Target, the periplasmic component of the mercuric transport protein from Enterobacteriaceae: MSQSENRHDTISLLIEGMTCASCVARVEKGIKAVPGVTDATVNLATERATVRGTASAEAVIAAIEKTGYEARPVETAGQGEDDSEEKKEPSASG
Starting binder, a 93-residue minibinder: GVTVEKIQLGEDTYLYHNESSGIYYYIENGNIVHASTDREDVIETGKLPGKKSKREFFEEDLKHEEEELKKADEEDKDFYEKMIEFSKAALAQ

Predicted structure:
């Protein structure tokens, strides 16, 4: 069973209004309750959550909002499948 | 009571750890600069600017936690009670 199932399915979310330590713990607890989440880190200084697993961003956002905060994807939203596009970062502007 | 675990990282840099919540608090020069549920994450991003003194941070946390306790369901009461105890212990340091 040599399948490459370890994809970098990492969801990065920005969480608005999270300014306290108990907020961080509540959000993390809410994220970890979502089926398919294998790891979650919530960072107060950056106001971000990093979530690994098979859960969708929509499910994770809903869980965070249930705890009382707004969440939205950080610019990497929409990555669902094989996303090995060529380099988009090379700027050809001259 | 609750014991505040202190982990020394440098001359003026250390962590507090709340065992019941899993939160690490990064403190540099008496100011909180970062709190995260992951020790390596809090250390890696601990260089971000912090603007609150340790006392101010935990006083605000305590106020918020006490207000949330009043609204909490039974599942959340134990969580907020433990957070309140930690905030008080951190202020007593």
């Amino acid at each position: 069973m040599s399948q490459s199932e370890n994809r970098h399915d990492t969801i990065s979310l920005l969480i608005e209004g999270m300014t306290c330590a108990s907020c961080v713990a509540r959000v993390e607890k809410g994220i970890k309750a979502v089926p398919g989440v294998t790891d979650a880190t919530v960072n107060l200084a950056t106001e971000r959550a990093t979530v690994r697993g098979t859960a969708s961003a929509e499910a994770v956002i809903a869980a965070i909002e249930k705890t009382g905060y707004e969440a939205r994807p950080v610019e990497t939203a929409g990555q669902g499948e094989d996303d090995s596009e060529e380099k988009k970062e090379p700027s050809a502007s001259g | 009571g609750v014991t505040v675990e202190k982990i020394q990282l440098g001359e003026d840099t250390y962590l507090y750890h709340n065992e019941s919540s899993g939160i690490y608090y990064y403190i540099e020069n008496g100011n909180i600069v970062h709190a995260s549920t992951d020790r390596e994450d809090v250390i890696e991003t601990g260089k971000l600017p912090g603007k609150k003194s340790k006392r101010e941070f935990f006083e605000e946390d305590l106020k918020h936690e006490e207000e949330e306790l009043k609204k909490a369901d039974e599942e959340d009461k134990d969580f907020y009670e433990k957070m309140i105890e930690f905030s008080k212990a951190a202020l007593a340091q």

The target is a small mercury-binding protein, and the site lies around its metal-binding motif. It has two parts. One is a helix with the stretch Ala21 to Glu28, preceded by Cys20 in a loop. The other is a strand, Ala40 to Asn43, that runs out into the loop residues Leu44, Ala45 and Thr46. The helix offers small residues, with Arg26 and Glu28 as its charged ones. The strand offers backbone groups for pairing and the polar side chain of Asn43.

The binder lays its fourth strand along that target strand, so that its Ala35 and Thr37 pair through backbone hydrogen bonds with the target's Leu44 and Val42. Its third strand and its second and third helices cover the target's helix.

The structures and the verdicts on binding below are all computed; no measured affinity supports them. Each round tests an edit on the incumbent, the best design so far, which at first is the starting binder.

## Round 1: His34→Ala

With respect to the target, is the His34→Ala variant predicted to be an improvement on the incumbent?

Yes, it is a predicted improvement, and Ala34 is carried forward. Position 34 is on the binder's fourth strand, beside the target's Ala45. His34 packs against Ala45, while the much smaller alanine hardly reaches it. The edit therefore gains while losing contact, and the contacts alone do not explain why.

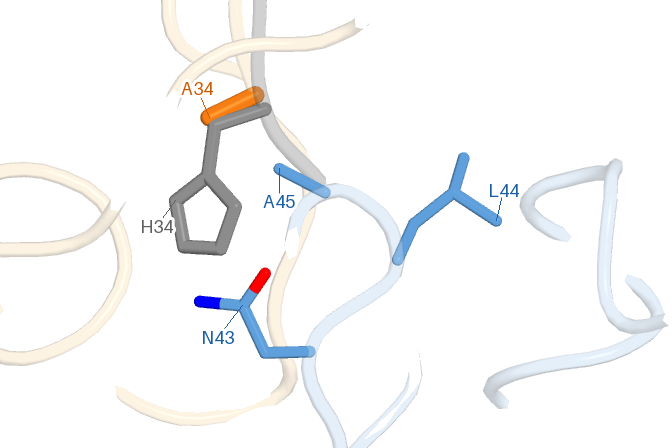
His34→Ala, with the old side chain in gray, the new one in orange and the target's Asn43, Leu44 and Ala45 in blue. The close-ups each come from a single predicted structure, whose polar contacts are dashed; only those that persist from model to model count as bonds in the text.

## Round 2: Asp41→Thr

Does Asp41→Thr confer improved recognition of the target?

No; recognition is predicted to worsen, and Asp41 stays. This residue opens the binder's first helix. The aspartate packs against the target's Thr41 and Asn43 and hydrogen-bonds to Asn43. Threonine keeps only the packing on Thr41. The likely reason is the lost polar partner: Asn43 is left without the hydrogen bond that the acid supplied.

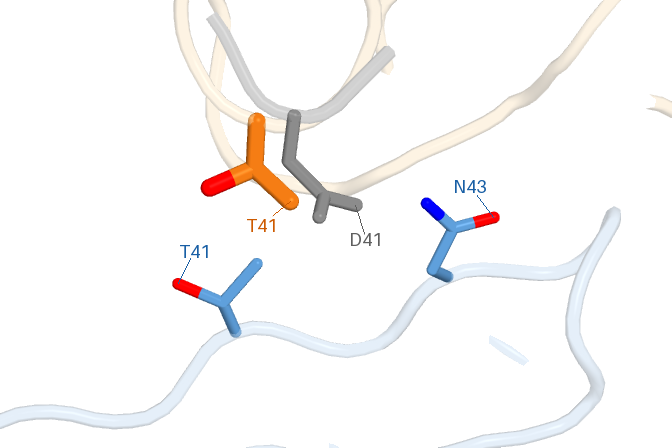
Asp41→Thr beside the target's Thr41 and Asn43.

## Round 3: Thr37→Phe

How is the thermodynamic favourability of binding affected by Thr37→Phe?

It is predicted to go down, and by a wide margin, so Thr37 is retained. Thr37 sits in a loop just after the fourth strand. It pairs backbone to backbone with the target's Val42, adds a side-chain hydrogen bond to that same backbone, and packs on Glu28. With phenylalanine, the model gives no placement of the complex that can be trusted, so there are no new contacts to compare. A plausible reading is that a large ring with no hydrogen-bonding group cannot take over the job of a small polar side chain.

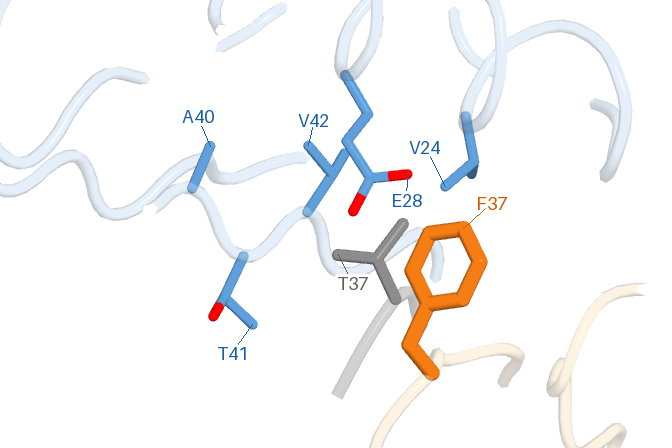
Thr37→Phe, drawn with the target's Val24, Glu28, Ala40, Thr41 and Val42.

## Round 4: Ile23→Pro

I'm worried Ile23→Pro might wreck binding. Should I be?

No, it is predicted to leave binding about where it was, and the incumbent keeps Ile23. The residue lies on the binder's third strand, where isoleucine packs on the target's Ala21 and Ala25. Proline holds on to Ala25 only. The remaining contact may be enough, since both partners are small alanines and neither offers much surface to lose.

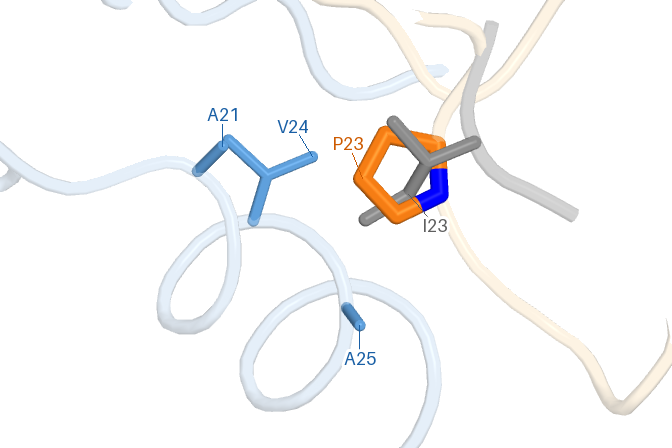
Ile23→Pro near the target's Ala21, Val24 and Ala25.

## Round 5: Val33→Ile

Is the Val33→Ile variant predicted to be an improvement on the incumbent?

No, the two are predicted to be roughly equal, and Val33 remains. Position 33 is on the fourth strand, at the fringe of the interface. Valine makes only marginal contact with the target's Ala45, and so does isoleucine. The added carbon seems to find nothing new to touch.

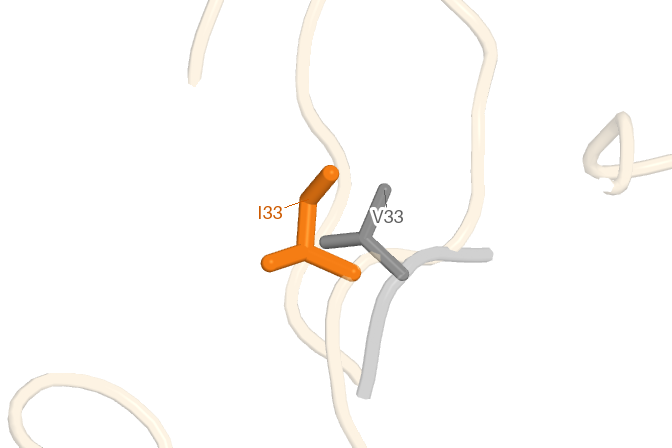
Val33→Ile, with no target residue close enough to be drawn.

## Round 6: Ile23→Val

Does Ile23→Val confer improved recognition of the target?

No; recognition is predicted to be essentially unaffected, and Ile23 stays in the incumbent. As with proline at this position, the shorter side chain gives up Ala21 on the target's helix and keeps Ala25. The two results agree: this spot appears to tolerate a modest loss of greasy surface.

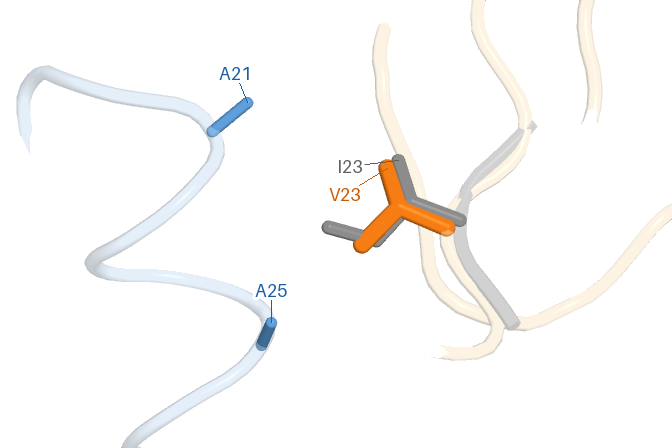
Ile23→Val beside the target's Ala21 and Ala25.

## Round 7: Ala35→Leu

How is the favourability of binding affected by Ala35→Leu?

It is predicted to be about unchanged, so Ala35 is kept. This fourth-strand residue pairs with the backbone of the target's Leu44 and packs on it. Leucine preserves both and reaches Ala21 and Val24 as well. Nearby, the binder's Phe57 picks up Cys20 and Asp61 gains hydrogen bonds to Ser22, while Tyr25 loses Ala21. More contacts, then, without a predicted gain; the list does not say what offsets them.

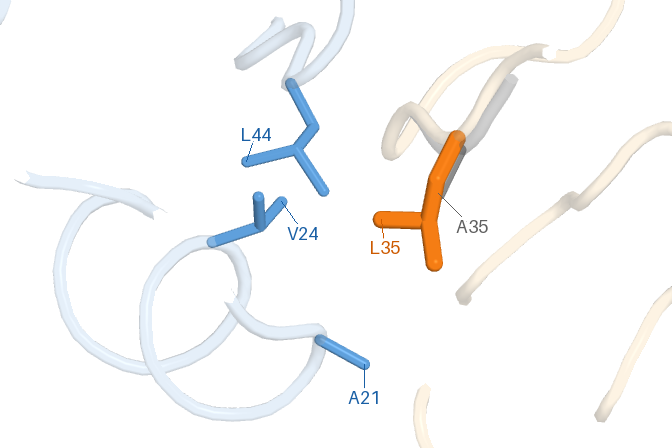
Ala35→Leu with the target's Ala21, Val24 and Leu44.

## Round 8: Thr37→His

Might Thr37→His wreck binding?

It is predicted to weaken it, though less drastically than phenylalanine did, and Thr37 stays. Histidine packs on the target's Val24, Ala25 and Glu28 and hydrogen-bonds to Glu28, and the binder's Asp61 now packs on Cys20. Both hydrogen bonds with Val42 are gone, however. The new contacts apparently do not repay that loss, which suggests that a small polar residue suits this place better than a bulky ring, even a polar one.

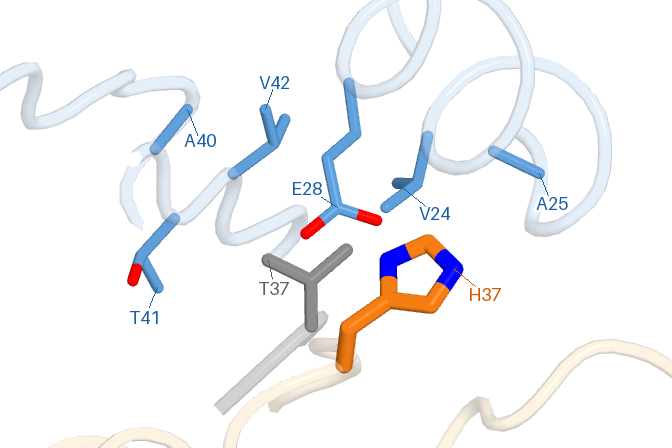
Thr37→His, drawn with the target's Val24, Ala25, Glu28, Ala40, Thr41 and Val42.

## Round 9: Ala34→Asn

Is the Ala34→Asn variant predicted to be an improvement on the incumbent?

Yes, and a large one, so Asn34 joins the incumbent. The alanine installed in round 1 hardly meets the target. Asparagine's side chain hydrogen-bonds both to the side chain of the target's Asn43 and to the backbone of Ala45, and it packs on Ala45. The probable reason is that a compact amide satisfies polar groups that alanine leaves unanswered.

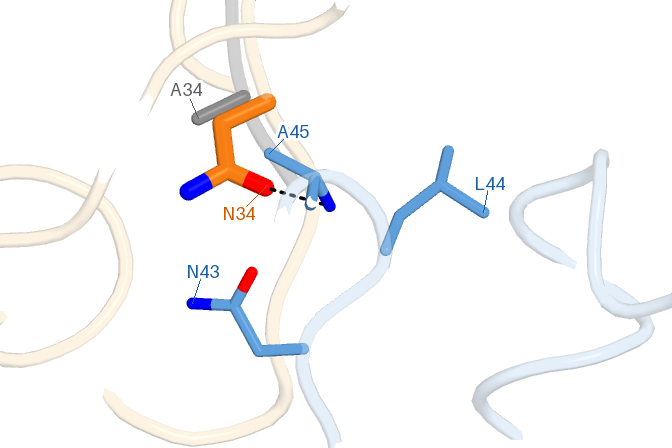
Ala34→Asn beside the target's Asn43, Leu44 and Ala45.

## Round 10: Met83→Glu

Does Met83→Glu confer improved recognition of the target?

No; recognition is predicted to be much the same, and Met83 remains. Methionine, on the binder's third helix, packs on the target's Ala21 and Ser22. Glutamate keeps no lasting contact with the target. Losing this packing costs little in the prediction, perhaps because the charged side chain can stay in water.

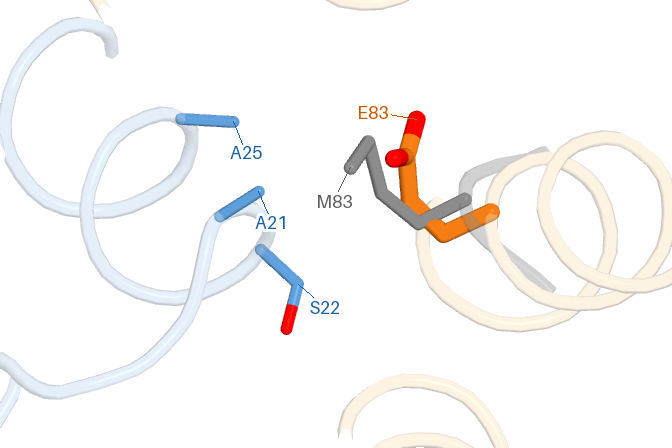
Met83→Glu near the target's Ala21, Ser22 and Ala25.

## Round 11: Lys47→Tyr

How is the favourability of binding affected by Lys47→Tyr?

It is predicted to hold about level, and Lys47 is kept. The residue is in a loop at the margin of the site, just grazing the target's Ala45. Tyrosine does no more. An aromatic ring can help only where it has a surface to lie on, and here it seems to find none.

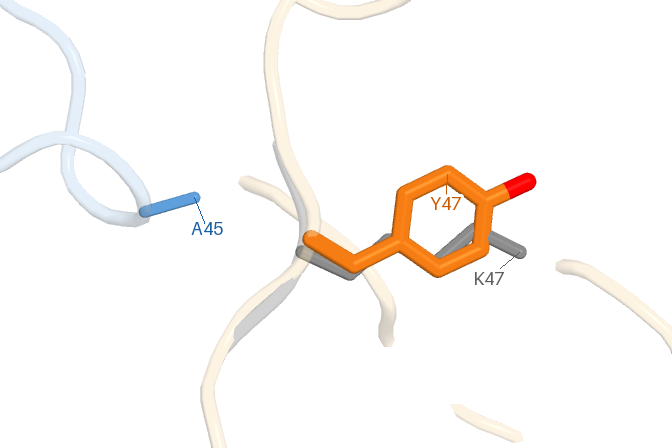
Lys47→Tyr with the target's Ala45.

## Round 12: Glu68→Gln

I'm worried Glu68→Gln might wreck binding. Should I be?

No, binding is predicted to be left alone, and Glu68 stays. This second-helix residue has only a glancing contact with the target's Arg26, and glutamine has no steady one. Opposite charges attract, so removing the acid might have mattered, but the original contact was probably too slight to count.

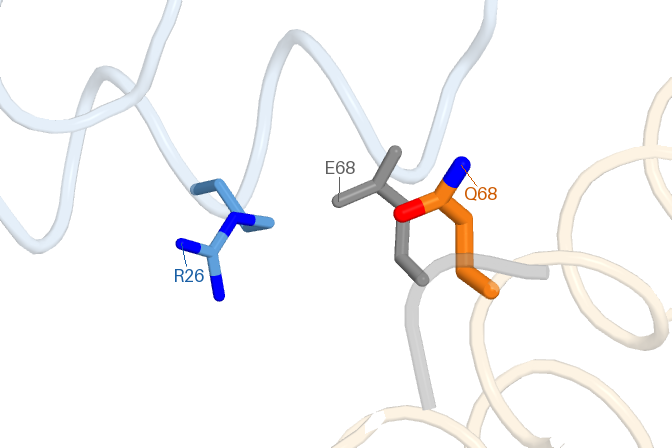
Glu68→Gln near the target's Arg26.

## Round 13: Ala35→Val

Is the Ala35→Val variant predicted to be an improvement on the incumbent?

Yes, a predicted improvement, and Val35 is carried forward. The backbone pairing with the target's Leu44 survives, as does the packing on it, and valine adds Ala21, a contact the binder's Phe57 gives up. A moderate increase in greasy surface probably helps. Leucine, which reached further, brought no gain in round 7, although it was tried before Asn34 was in place.

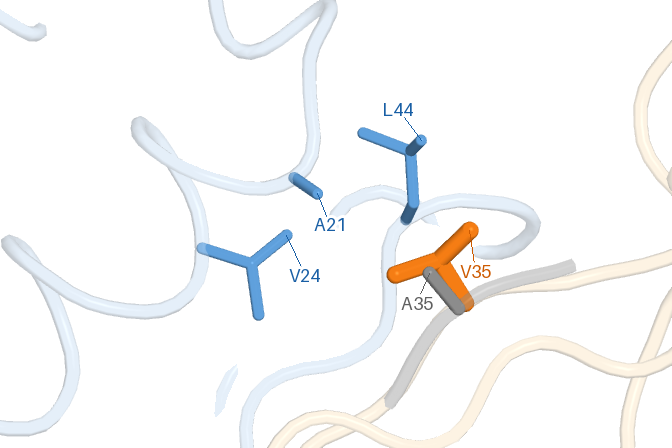
Ala35→Val beside the target's Ala21, Val24 and Leu44.

## Round 14: Phe57→Val

Does Phe57→Val confer improved recognition of the target?

No; recognition is predicted to worsen, and Phe57 is retained. On the binder's second helix, the phenylalanine ring packs on the target's Leu44. Valine makes no steady contact with the target at all. The side chain is probably too small to cover the distance.

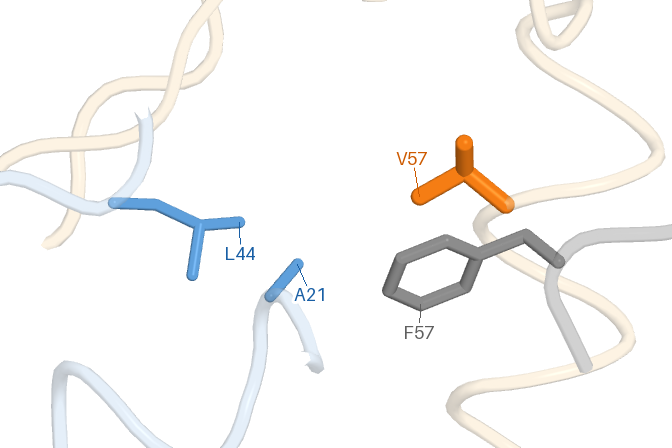
Phe57→Val with the target's Ala21 and Leu44.

## Round 15: Thr45→Gln

How is the favourability of binding affected by Thr45→Gln?

It is predicted to go up, and Gln45 enters the incumbent. In this loop, threonine's side chain hydrogen-bonds to the target's Asn43. With glutamine, the bond to Asn43 comes from the binder's backbone instead. Elsewhere, the salt bridge between the binder's Asp76 and the target's Arg26 disappears. These changes do not account for the gain, and its cause stays open.

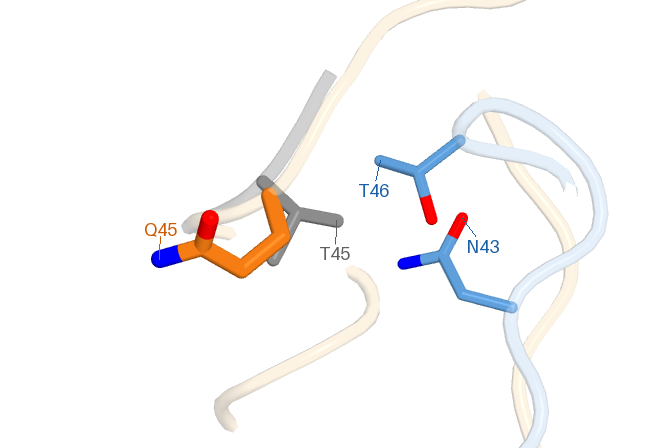
Thr45→Gln beside the target's Asn43 and Thr46.

## Round 16: Phe57→Tyr

Might Phe57→Tyr wreck binding?

No, it is predicted to make little difference, and Phe57 stays. Tyrosine gives up the packing on the target's Leu44 but hydrogen-bonds to the backbone of Ala21. One contact may roughly pay for the other, whereas valine in round 14 lost the first and gained nothing.

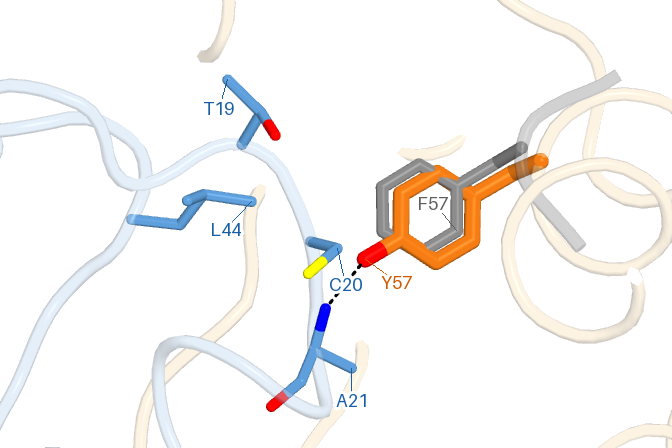
Phe57→Tyr, drawn with the target's Thr19, Cys20, Ala21 and Leu44.

## Round 17: Asp61→Glu

Is the Asp61→Glu variant predicted to be an improvement on the incumbent?

No, the two are predicted to be about equal, and Asp61 remains. Both acids, on the second helix, hydrogen-bond to the backbone of the target's Ala21. The longer glutamate also packs on Cys20 and Ala21, and the salt bridge from the binder's Asp76 to Arg26 returns. The shared hydrogen bond may be what matters most here, as the extras bring no predicted gain.

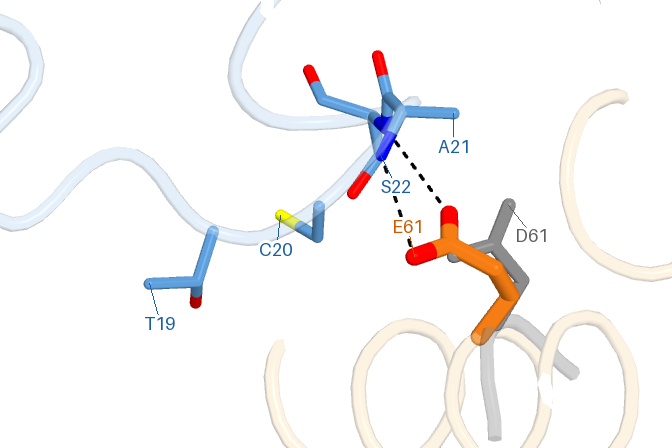
Asp61→Glu beside the target's Thr19, Cys20, Ala21 and Ser22.

## What this target wants from a binder

The best design is the incumbent after round 15, which differs from the starting binder by His34→Asn/Ala35→Val/Thr45→Gln and is predicted to bind far better.

Final design: GVTVEKIQLGEDTYLYHNESSGIYYYIENGNIVNVSTDREDVIEQGKLPGKKSKREFFEEDLKHEEEELKKADEEDKDFYEKMIEFSKAALAQ

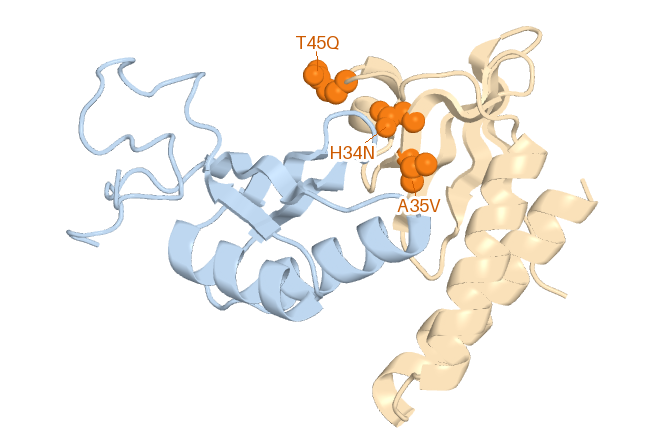
The whole final complex, with the target in pale blue, the binder in pale orange and the side chains that differ from the start as orange spheres.

The predictions favor a binder that serves the target's strand edge first. Position 34 wants a compact polar side chain: asparagine, which can bond to Asn43 and the backbone of Ala45, brought the largest single gain. Position 37 wants a small residue that hydrogen-bonds to Val42, as threonine does; both bulky rings tried there lost ground. Position 41 favors an acid that engages Asn43.

Against Leu44 and Ala21, the predictions favor moderate greasy bulk. Valine at 35 beat alanine, while leucine showed no advantage, though against an earlier incumbent. Position 57 favors an aromatic ring, phenylalanine or tyrosine, over a short side chain. At 61, either acid serves. Glutamine at 45 is favored too, for reasons the contacts leave unclear.

Positions 23, 33, 47, 68 and 83 tolerated the edits tried, so they look like poor places to seek affinity, at least with those substitutions. What to avoid is bulk at 37, the loss of polar partners for Asn43, and the assumption that more contacts mean a better predicted binder: the leucine at 35 and the glutamate at 61 both added contacts without a predicted gain.